# Substitutions in a minibinder directed at a Planctomycetota phosphoesterase

Target, a phosphoesterase from Planctomycetota (possibly a single domain of the protein): MKIGIIADTHDNIIAIQKAVYFFNTQDLQYVIHAGDYVAPFSLKEFMKVKTKFVGVFGNNDGERKGLLSVCKNIHEPPYDILLGGKHIVVTHMLDCLSKRSKMNTDIIISAHTHIPEIKKENPVYINPGECCGWLHGRSTVAVLDLEVSRAEIIDLSNVSPDIM

Starting design, a minibinder of 73 residues: SESKEFKMKLKRMQNLSENYEKYGIDKDWLKRQLERFYDELQYHYKREKKKGNPSYLYLEKAIKIVEKMLKKQ

Predicted complex (target, then binder):
Amino acid sequence: MKIGIIADTHDNIIAIQKAVYFFNTQDLQYVIHAGDYVAPFSLKEFMKVKTKFVGVFGNNDGERKGLLSVCKNIHEPPYDILLGGKHIVVTHMLDCLSKRSKMNTDIIISAHTHIPEIKKENPVYINPGECCGWLHGRSTVAVLDLEVSRAEIIDLSNVSPDIM
Amino acid sequence: SESKEFKMKLKRMQNLSENYEKYGIDKDWLKRQLERFYDELQYHYKREKKKGNPSYLYLEKAIKIVEKMLKKQ
């Protein structure tokens, strides 16, 4: 089971389109968005991904009713999900997780820093970085293979949606 | 820092202003976003300038950019 992980899209339509194109070329079972969509119009663009979606709200997601009108499957962090036999906690701000939320968890997905990071600890920590690429100049997403517990950061500058 | 945050917010506003027609963004909604950001910039500019913090120079430039975007609306 392979999962797409994205966060901090911040209404960057071009970056969102690249992410959707990339995810739709992957054999994914789920896509997880760890927050900071910001506005409903850009979430509509992201919902062109063909895979099952779950998300959490970030600190910049004030238009919650509008976001929920586009996609019902967005939750307050932390959000617990069982995928491929793995316990996954999705949050936006890692510092908001309690010690109890980290116990008995296989994978923690976070965002907010805009810095992509994979820490191969117990639990494994994954931050996909910023899809928008505006804070640190590098637009990224992540892919997680749950069968082998392997994650990879994908630089979207290497993805070209010019065919589409 | 606050300077990095305002830089990112400015890039978001420029992107929305340049692309609103292409992506079907409501022009009145965009204007309200620009006005809110302008007010936020003005508040922080006045505060940082009064303190003598060099960040007010960036805020002054950001205000001028947003003023131009508002005139086009």

The site lay mostly on loops of the target. The binder's first helix ran across target His10, His114, Trp134 and Leu135, passed the acidic Asp11, and reached a nonpolar surface formed by Ile13, Val38 and Phe41. The following loop and the second helix added contacts around target Ala39, Phe41 and Glu63. All structures and binding effects described here were computed rather than measured, and they may be mistaken.

## Trial 1: R12F/L16M

Two residues of the binder's first helix were replaced together. Arg12 had formed a salt bridge with target Asp11 and rested against Val38 and Trp134, while binder Leu16 had touched target Phe41. Set against the running best, here the starting design, R12F/L16M was predicted to be far weaker.

The variant could not be placed reliably on the target, so no new contacts could be assigned. Exchanging the charged partner of Asp11 for a rigid, nonpolar ring was a plausible cause, but the effects of the two substitutions were not separated. Neither was kept.

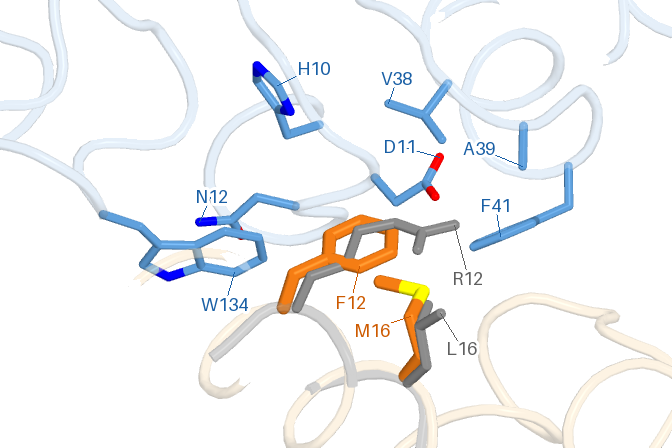
R12F/L16M laid onto the earlier design's pose, with old side chains in gray, new ones in orange, and target residues including Asp11, Val38, Phe41 and Trp134 in blue. Dashes in these pictures mark polar contacts in a single prediction; a bond that most other predictions lack is treated as absent in the text.

## Trial 2: I25Y

Binder Ile25, in the loop after the first helix, had leaned on target Phe41. In the prediction, the I25Y variant seemed to bind about as strongly as the running best.

Tyr25 met the same ring. Elsewhere, binder Arg12 reached target His10, and binder Arg32 and Arg36 formed salt bridges with target Glu63. These additions brought no evident benefit, perhaps because surface ion pairs often barely repay the cost of displacing water. Ile25 was retained.

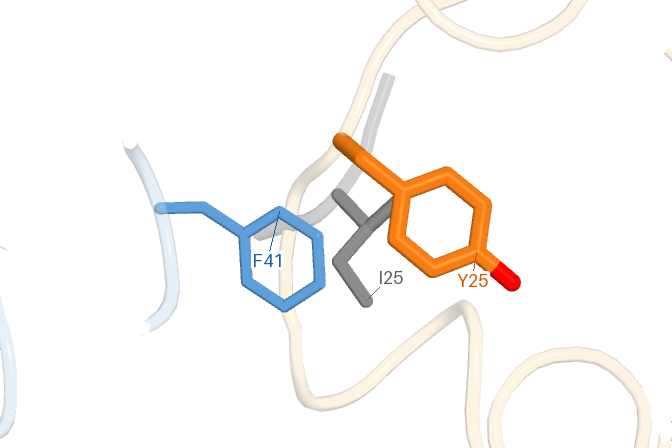
I25Y beside target Phe41.

## Trial 3: N15F

Asn15, a small polar residue in the binder's first helix, had contacted only target Trp134. In terms of predicted binding, N15F was an improvement over the running best.

Phe15 kept that contact and extended to target Ile13 and Ile14. The phenyl ring probably helped by covering hydrophobic surface that the shorter amide could neither reach nor match chemically. N15F was carried forward.

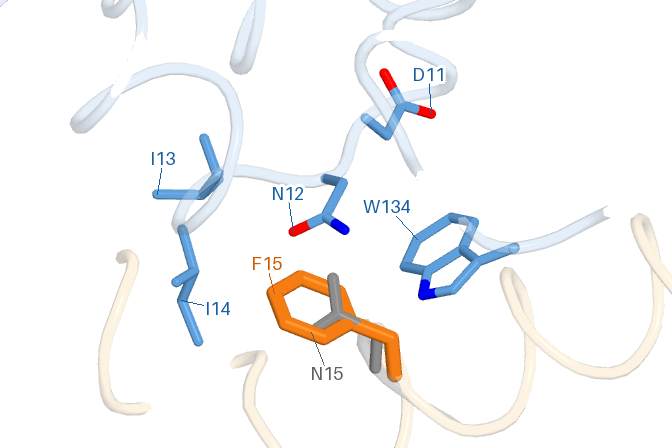
N15F with target Asp11, Asn12, Ile13, Ile14 and Trp134.

## Trial 4: R12A

Binder Arg12, which paired with target Asp11 and lay against Val38 and Trp134, was shortened to alanine. The computed effect of R12A was unfavorable for binding.

Ala12 only grazed target His10 and Trp134. New hydrogen bonds from binder Glu5 to target Asn59 and Asn60 did not make up the difference. This single substitution suggested that arginine contributed through its charge, the packing of its long side chain, or both. Arg12 stayed.

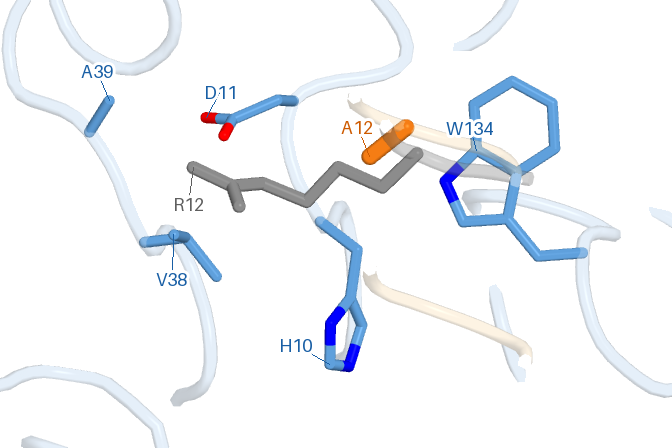
R12A with target His10, Asp11, Val38, Ala39 and Trp134.

## Trial 5: R12H/F15V

This trial altered both binder Arg12, the partner of target Asp11, and binder Phe15, which spanned target Ile13, Ile14 and Trp134. For association with the target, R12H/F15V was modelled as unfavorable.

His12 still touched Asp11, Val38 and Trp134, but offered Asp11 a hydrogen bond in place of the salt bridge. Val15 reached only Trp134, and binder Lys4 lost contact with target Leu135. Weaker charge pairing and reduced hydrophobic coverage could each have contributed. Both substitutions were discarded.

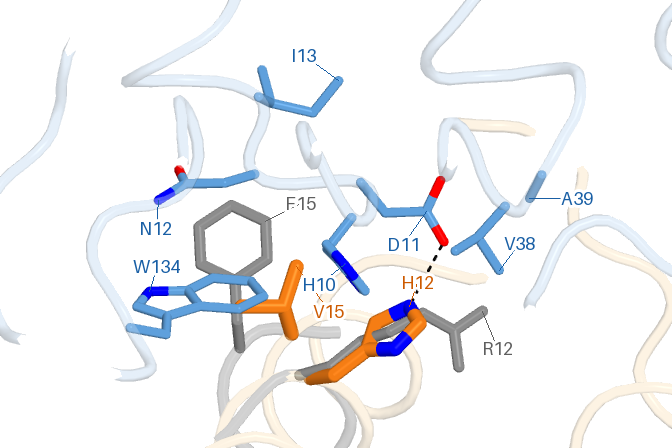
R12H/F15V among target residues including Asp11, Ile13, Val38 and Trp134.

## Trial 6: L59I

Leu59, in the binder's third helix, had made no persistent contact with the target. All told, the L59I variant was expected to bind no differently from the running best.

Ile59 also stayed clear of the target, as suited an exchange of similar nonpolar residues outside the interface. It was not adopted.

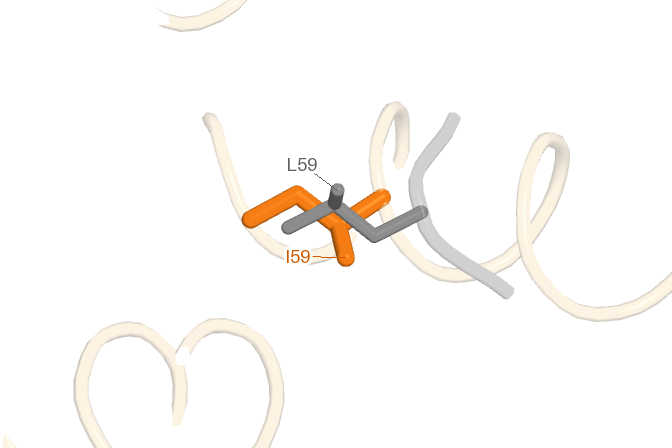
L59I, with no target residue near enough to be drawn.

## Trial 7: K4D

K4D reversed a charge near the start of the binder's first helix, where Lys4 had touched target Leu135. Compared with the running best, the variant was predicted to be equivalent.

Asp4 also touched Leu135, and binder Glu5 gained a hydrogen bond to target Asn60. A nonpolar neighbor such as leucine presumably had little preference for either charge. The running best kept Lys4.

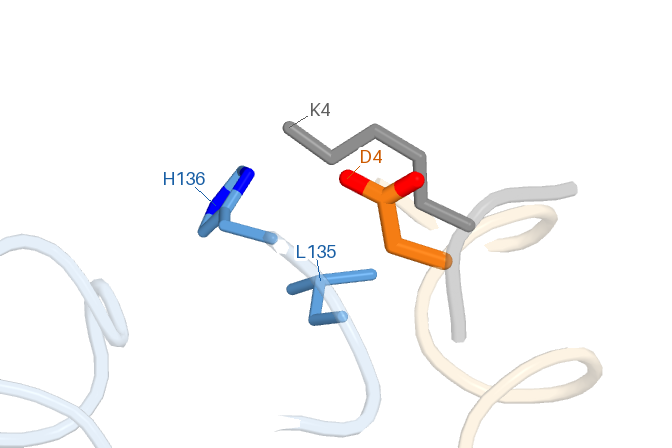
K4D beside target Leu135 and His136.

## Trial 8: K31I

Lys31, in the binder's second helix, had no stable partner on the target. From the modelling, it seemed that the K31I variant bound about as tightly as the running best.

Ile31 found no partner either, so its added hydrophobicity apparently had no target surface to act on. The substitution was dropped.

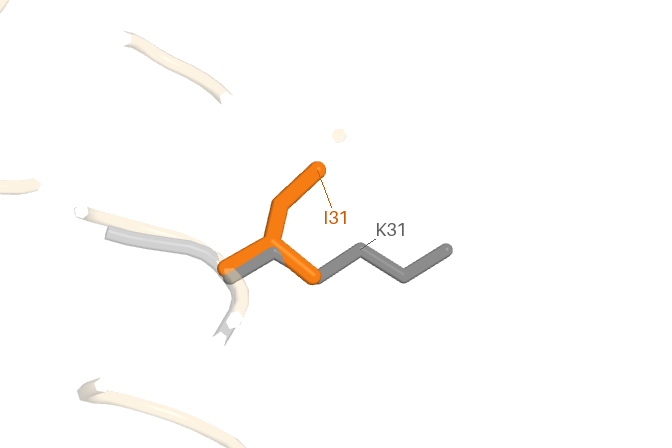
K31I, with no target residue within drawing distance.

## Trial 9: K4D/Y23F

The charge reversal at binder Lys4, next to target Leu135, was combined with removal of the hydroxyl from binder Tyr23, which lay on target Ile13 at the other end of the first helix. For computed binding, K4D/Y23F was a step forward from the running best.

Asp4 remained on Leu135, and Phe23 touched both Ile13 and Ile14. Binder Glu5 hydrogen-bonded to target Asn60, and binder Met8 and Phe15 gained packing against target Trp134 and Asn12, respectively. Because K4D alone had been neutral in the same background, Y23F was the likelier source of the gain, although a joint effect remained possible. A ring without a polar tip may have settled more readily against the two isoleucines. Both substitutions were carried forward.

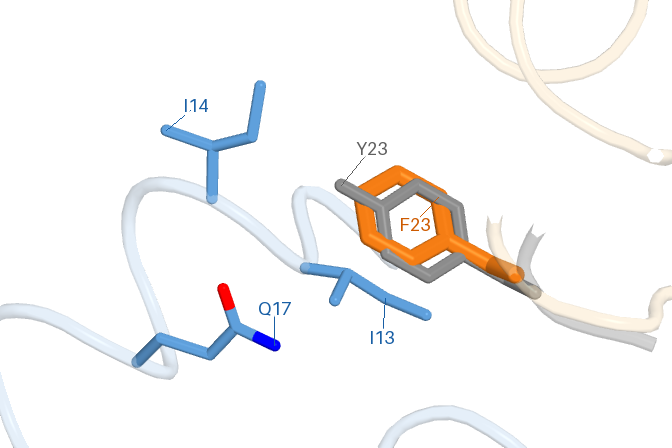
Y23F with target Ile13, Ile14 and Gln17.

## Trial 10: R32K

In the running best, Arg32 of the binder's second helix did not consistently engage the target. The predicted effect of R32K was neutral for binding.

Lys32 preserved the positive charge and likewise made no lasting contact, which probably left the interface undisturbed. Arg32 was retained.

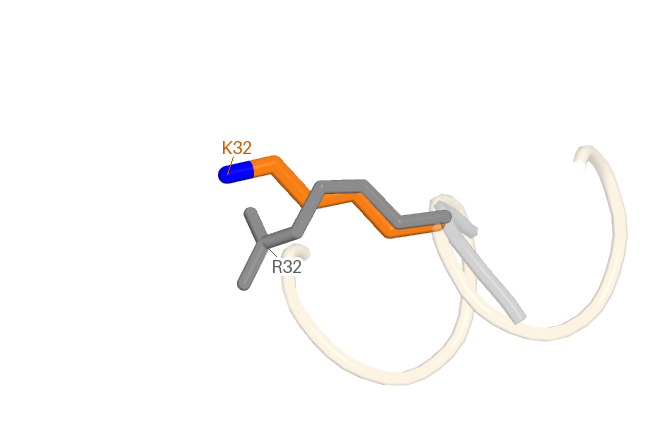
R32K, with no target residue close enough to appear.

## Trial 11: M8Y

Met8, in the binder's first helix, had lain among target His10, His114, Cys132, Trp134 and Leu135. Toward this target, M8Y was computed to be favorable.

Tyr8 kept His10, His114 and Leu135, gave up Cys132 and Trp134, and formed a hydrogen bond with target Asn60, while binder Glu5 lost its own bond to that residue. Binder Lys7 came to rest on Leu135. A less flexible side chain, the new hydrogen bond or the added Lys7 packing might have explained the gain. The variant became the running best.

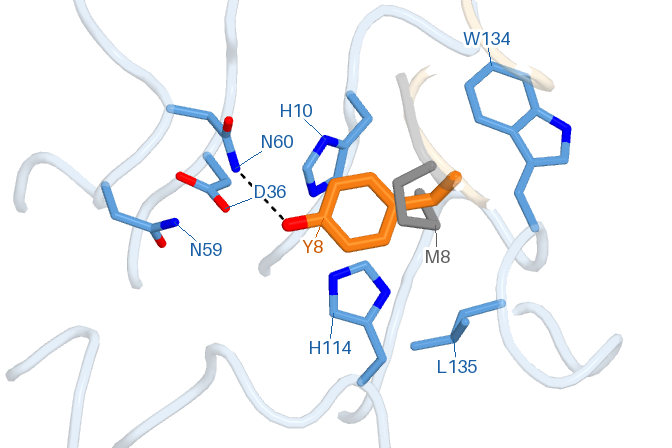
M8Y among target residues including His10, Asn60, His114, Trp134 and Leu135.

## Trial 12: Y8H

Binder Tyr8, which touched target His10, His114 and Leu135 and bonded to Asn60, was exchanged for a smaller, more polar ring. Overall, the Y8H variant was predicted to bind the target more weakly.

His8 contacted only Trp134 and Leu135, and binder Lys7 slipped off Leu135. Losing both target histidines together with the hydrogen bond suggested that an imidazole fitted this part of the site poorly. Tyr8 remained in the running best.

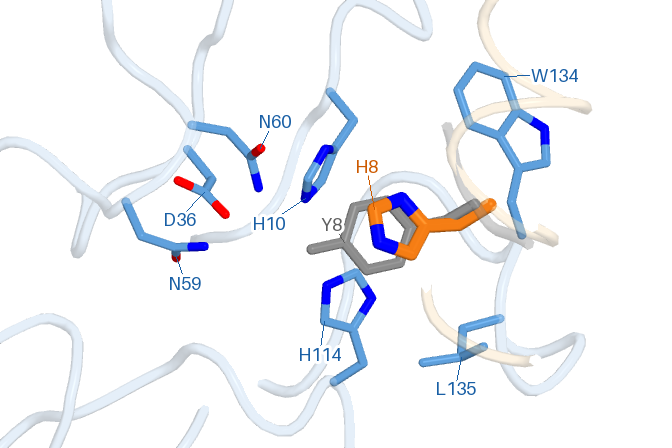
Y8H with nearby target residues including His10, Asn60, His114, Trp134 and Leu135.

## Trial 13: Y38R

Tyr38, in the binder's second helix, lay outside the interface. Relative to the running best, Y38R was equivalent in modelled binding.

Arg38 formed no regular contact, so the extra positive charge apparently found no acidic partner on the target. It was not kept.

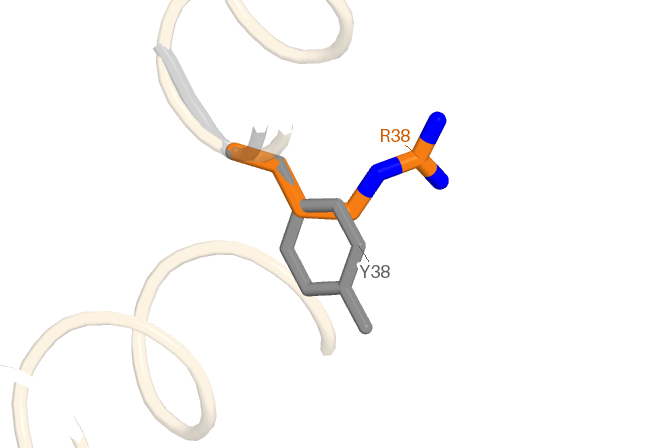
Y38R, with the target too distant to be drawn.

## Trial 14: K72Q

Lys72, near the end of the binder's third helix, had no sustained contact with the target. The K72Q variant appeared, by computation, to bind about as strongly as the running best.

Gln72 was equally uninvolved, suggesting that this charge mattered little to recognition. The running best was unchanged.

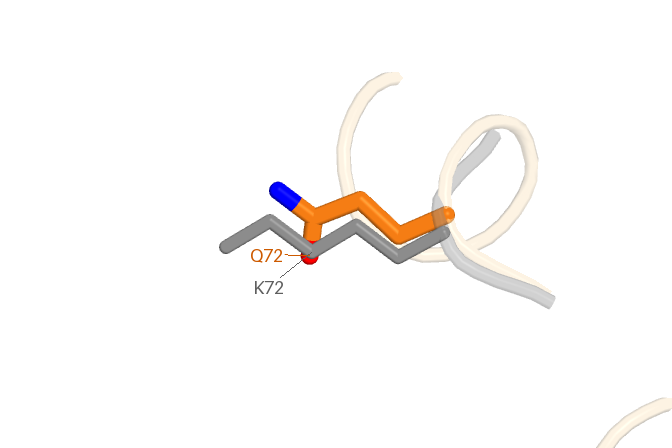
K72Q, with no target residue near enough to show.

## Trial 15: K11R

Lys11, in the binder's first helix, had lain against target Trp134. In terms of expected binding, K11R was neither a gain nor a loss relative to the running best.

Arg11 made the same contact. Both residues offer a long, positively charged side chain that can lie along an indole ring, which may have made them interchangeable. Lys11 stayed.

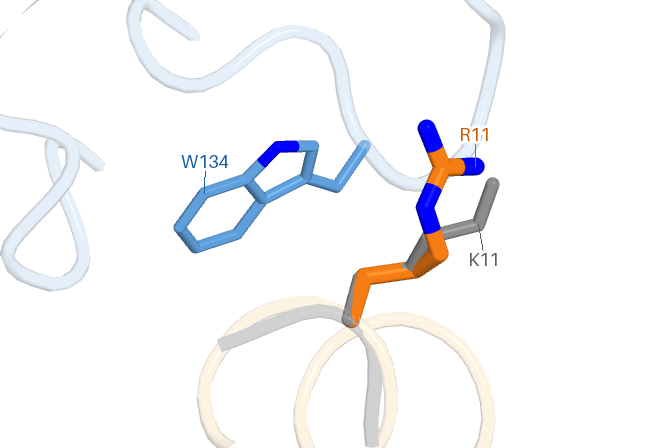
K11R beside target Trp134.

## Trial 16: Y8V

Binder Tyr8, set against target His10, His114 and Leu135 and hydrogen-bonded to Asn60, was replaced by a small, branched residue. The modelled effect of Y8V was favorable for binding.

Val8 held all three packing partners without the hydrogen bond, so neither that bond nor an aromatic ring was required. Binder Glu5 gained a hydrogen bond to target Asn59. Across the four residues tried here, the site seemed to reward a largely nonpolar side chain of limited flexibility that reached both target histidines. Methionine reached them but was flexible, histidine missed them, and valine met them with less bulk than tyrosine. Y8V was carried forward.

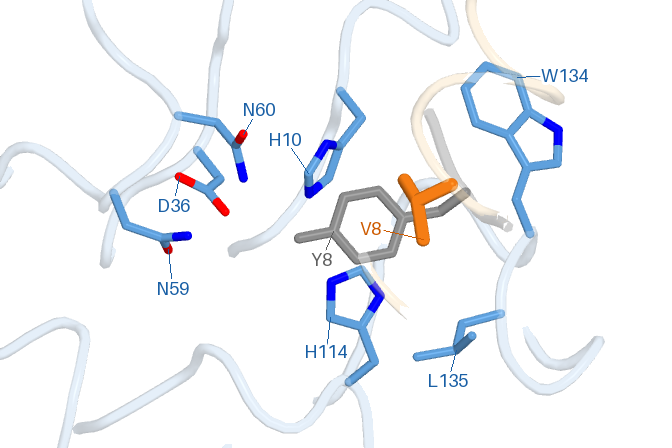
Y8V among target residues including His10, Asn59, Asn60, His114 and Leu135.

## Trial 17: L16W

Leu16, in the binder's first helix and adjoining target Phe41, was enlarged to tryptophan. On binding to the target, L16W had no appreciable predicted effect.

Trp16 kept Phe41, added contacts with target Asp11 and Ile13, and hydrogen-bonded to the Asp11 backbone. However, binder Phe15 lost target Asn12, and binder Trp29 lost target Ala39. The larger ring may have won its contacts at its neighbors' expense. Leu16 was retained.

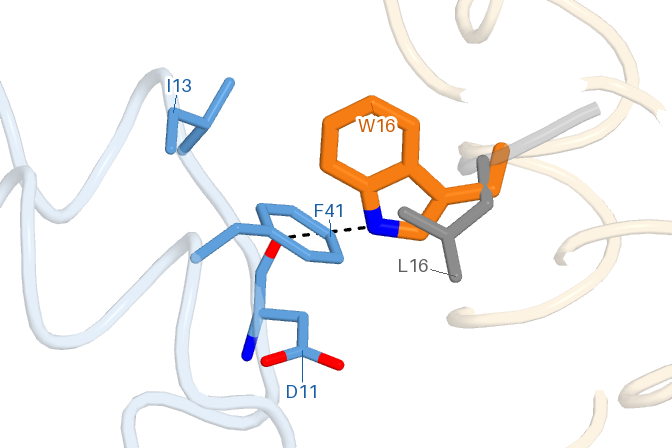
L16W with target Asp11, Ile13 and Phe41.

## The final design: K4D/M8V/N15F/Y23F

The best design overall had this sequence: SESDEFKVKLKRMQFLSENYEKFGIDKDWLKRQLERFYDELQYHYKREKKKGNPSYLYLEKAIKIVEKMLKKQ

It was predicted to bind far more strongly than the starting design, and its interface was modelled with confidence. All four substitutions lay in the first helix.

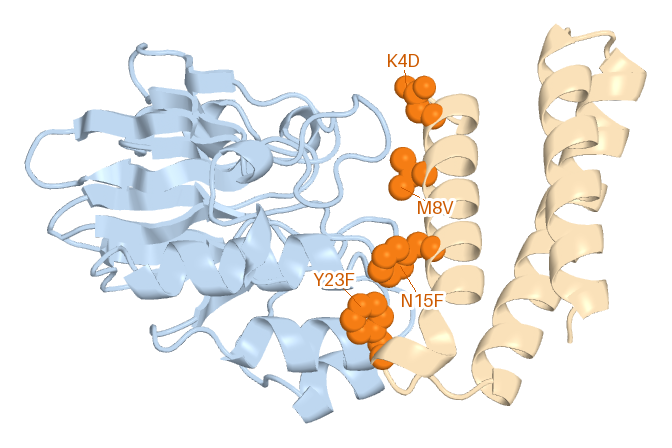
The whole final complex, with the target in pale blue, the binder in pale orange, and side chains that differ from the start as orange spheres.

## What the target favored in a binder

The predictions favored an interface carried by binder positions 8, 12, 15 and 23. Position 8 did best with a compact, nonpolar valine against target His10, His114 and Leu135. Position 12 favored arginine, which paired with target Asp11 while lying against Val38 and Trp134. Phenylalanine at position 15, and probably at 23, suited the hydrophobic surface of target Ile13 and Ile14.

Supporting positions were more tolerant. Binder position 4 accepted either charge, position 11 accepted lysine or arginine, and positions 16 and 25, which joined binder Trp29 around target Phe41, accepted larger aromatic residues without benefit. Substitutions away from the interface gained nothing, and extra hydrogen bonds or salt bridges did not reliably improve computed binding. The predictions argued against removing Arg12, whether alone or along with a change at position 15 or 16, and against placing histidine at position 8.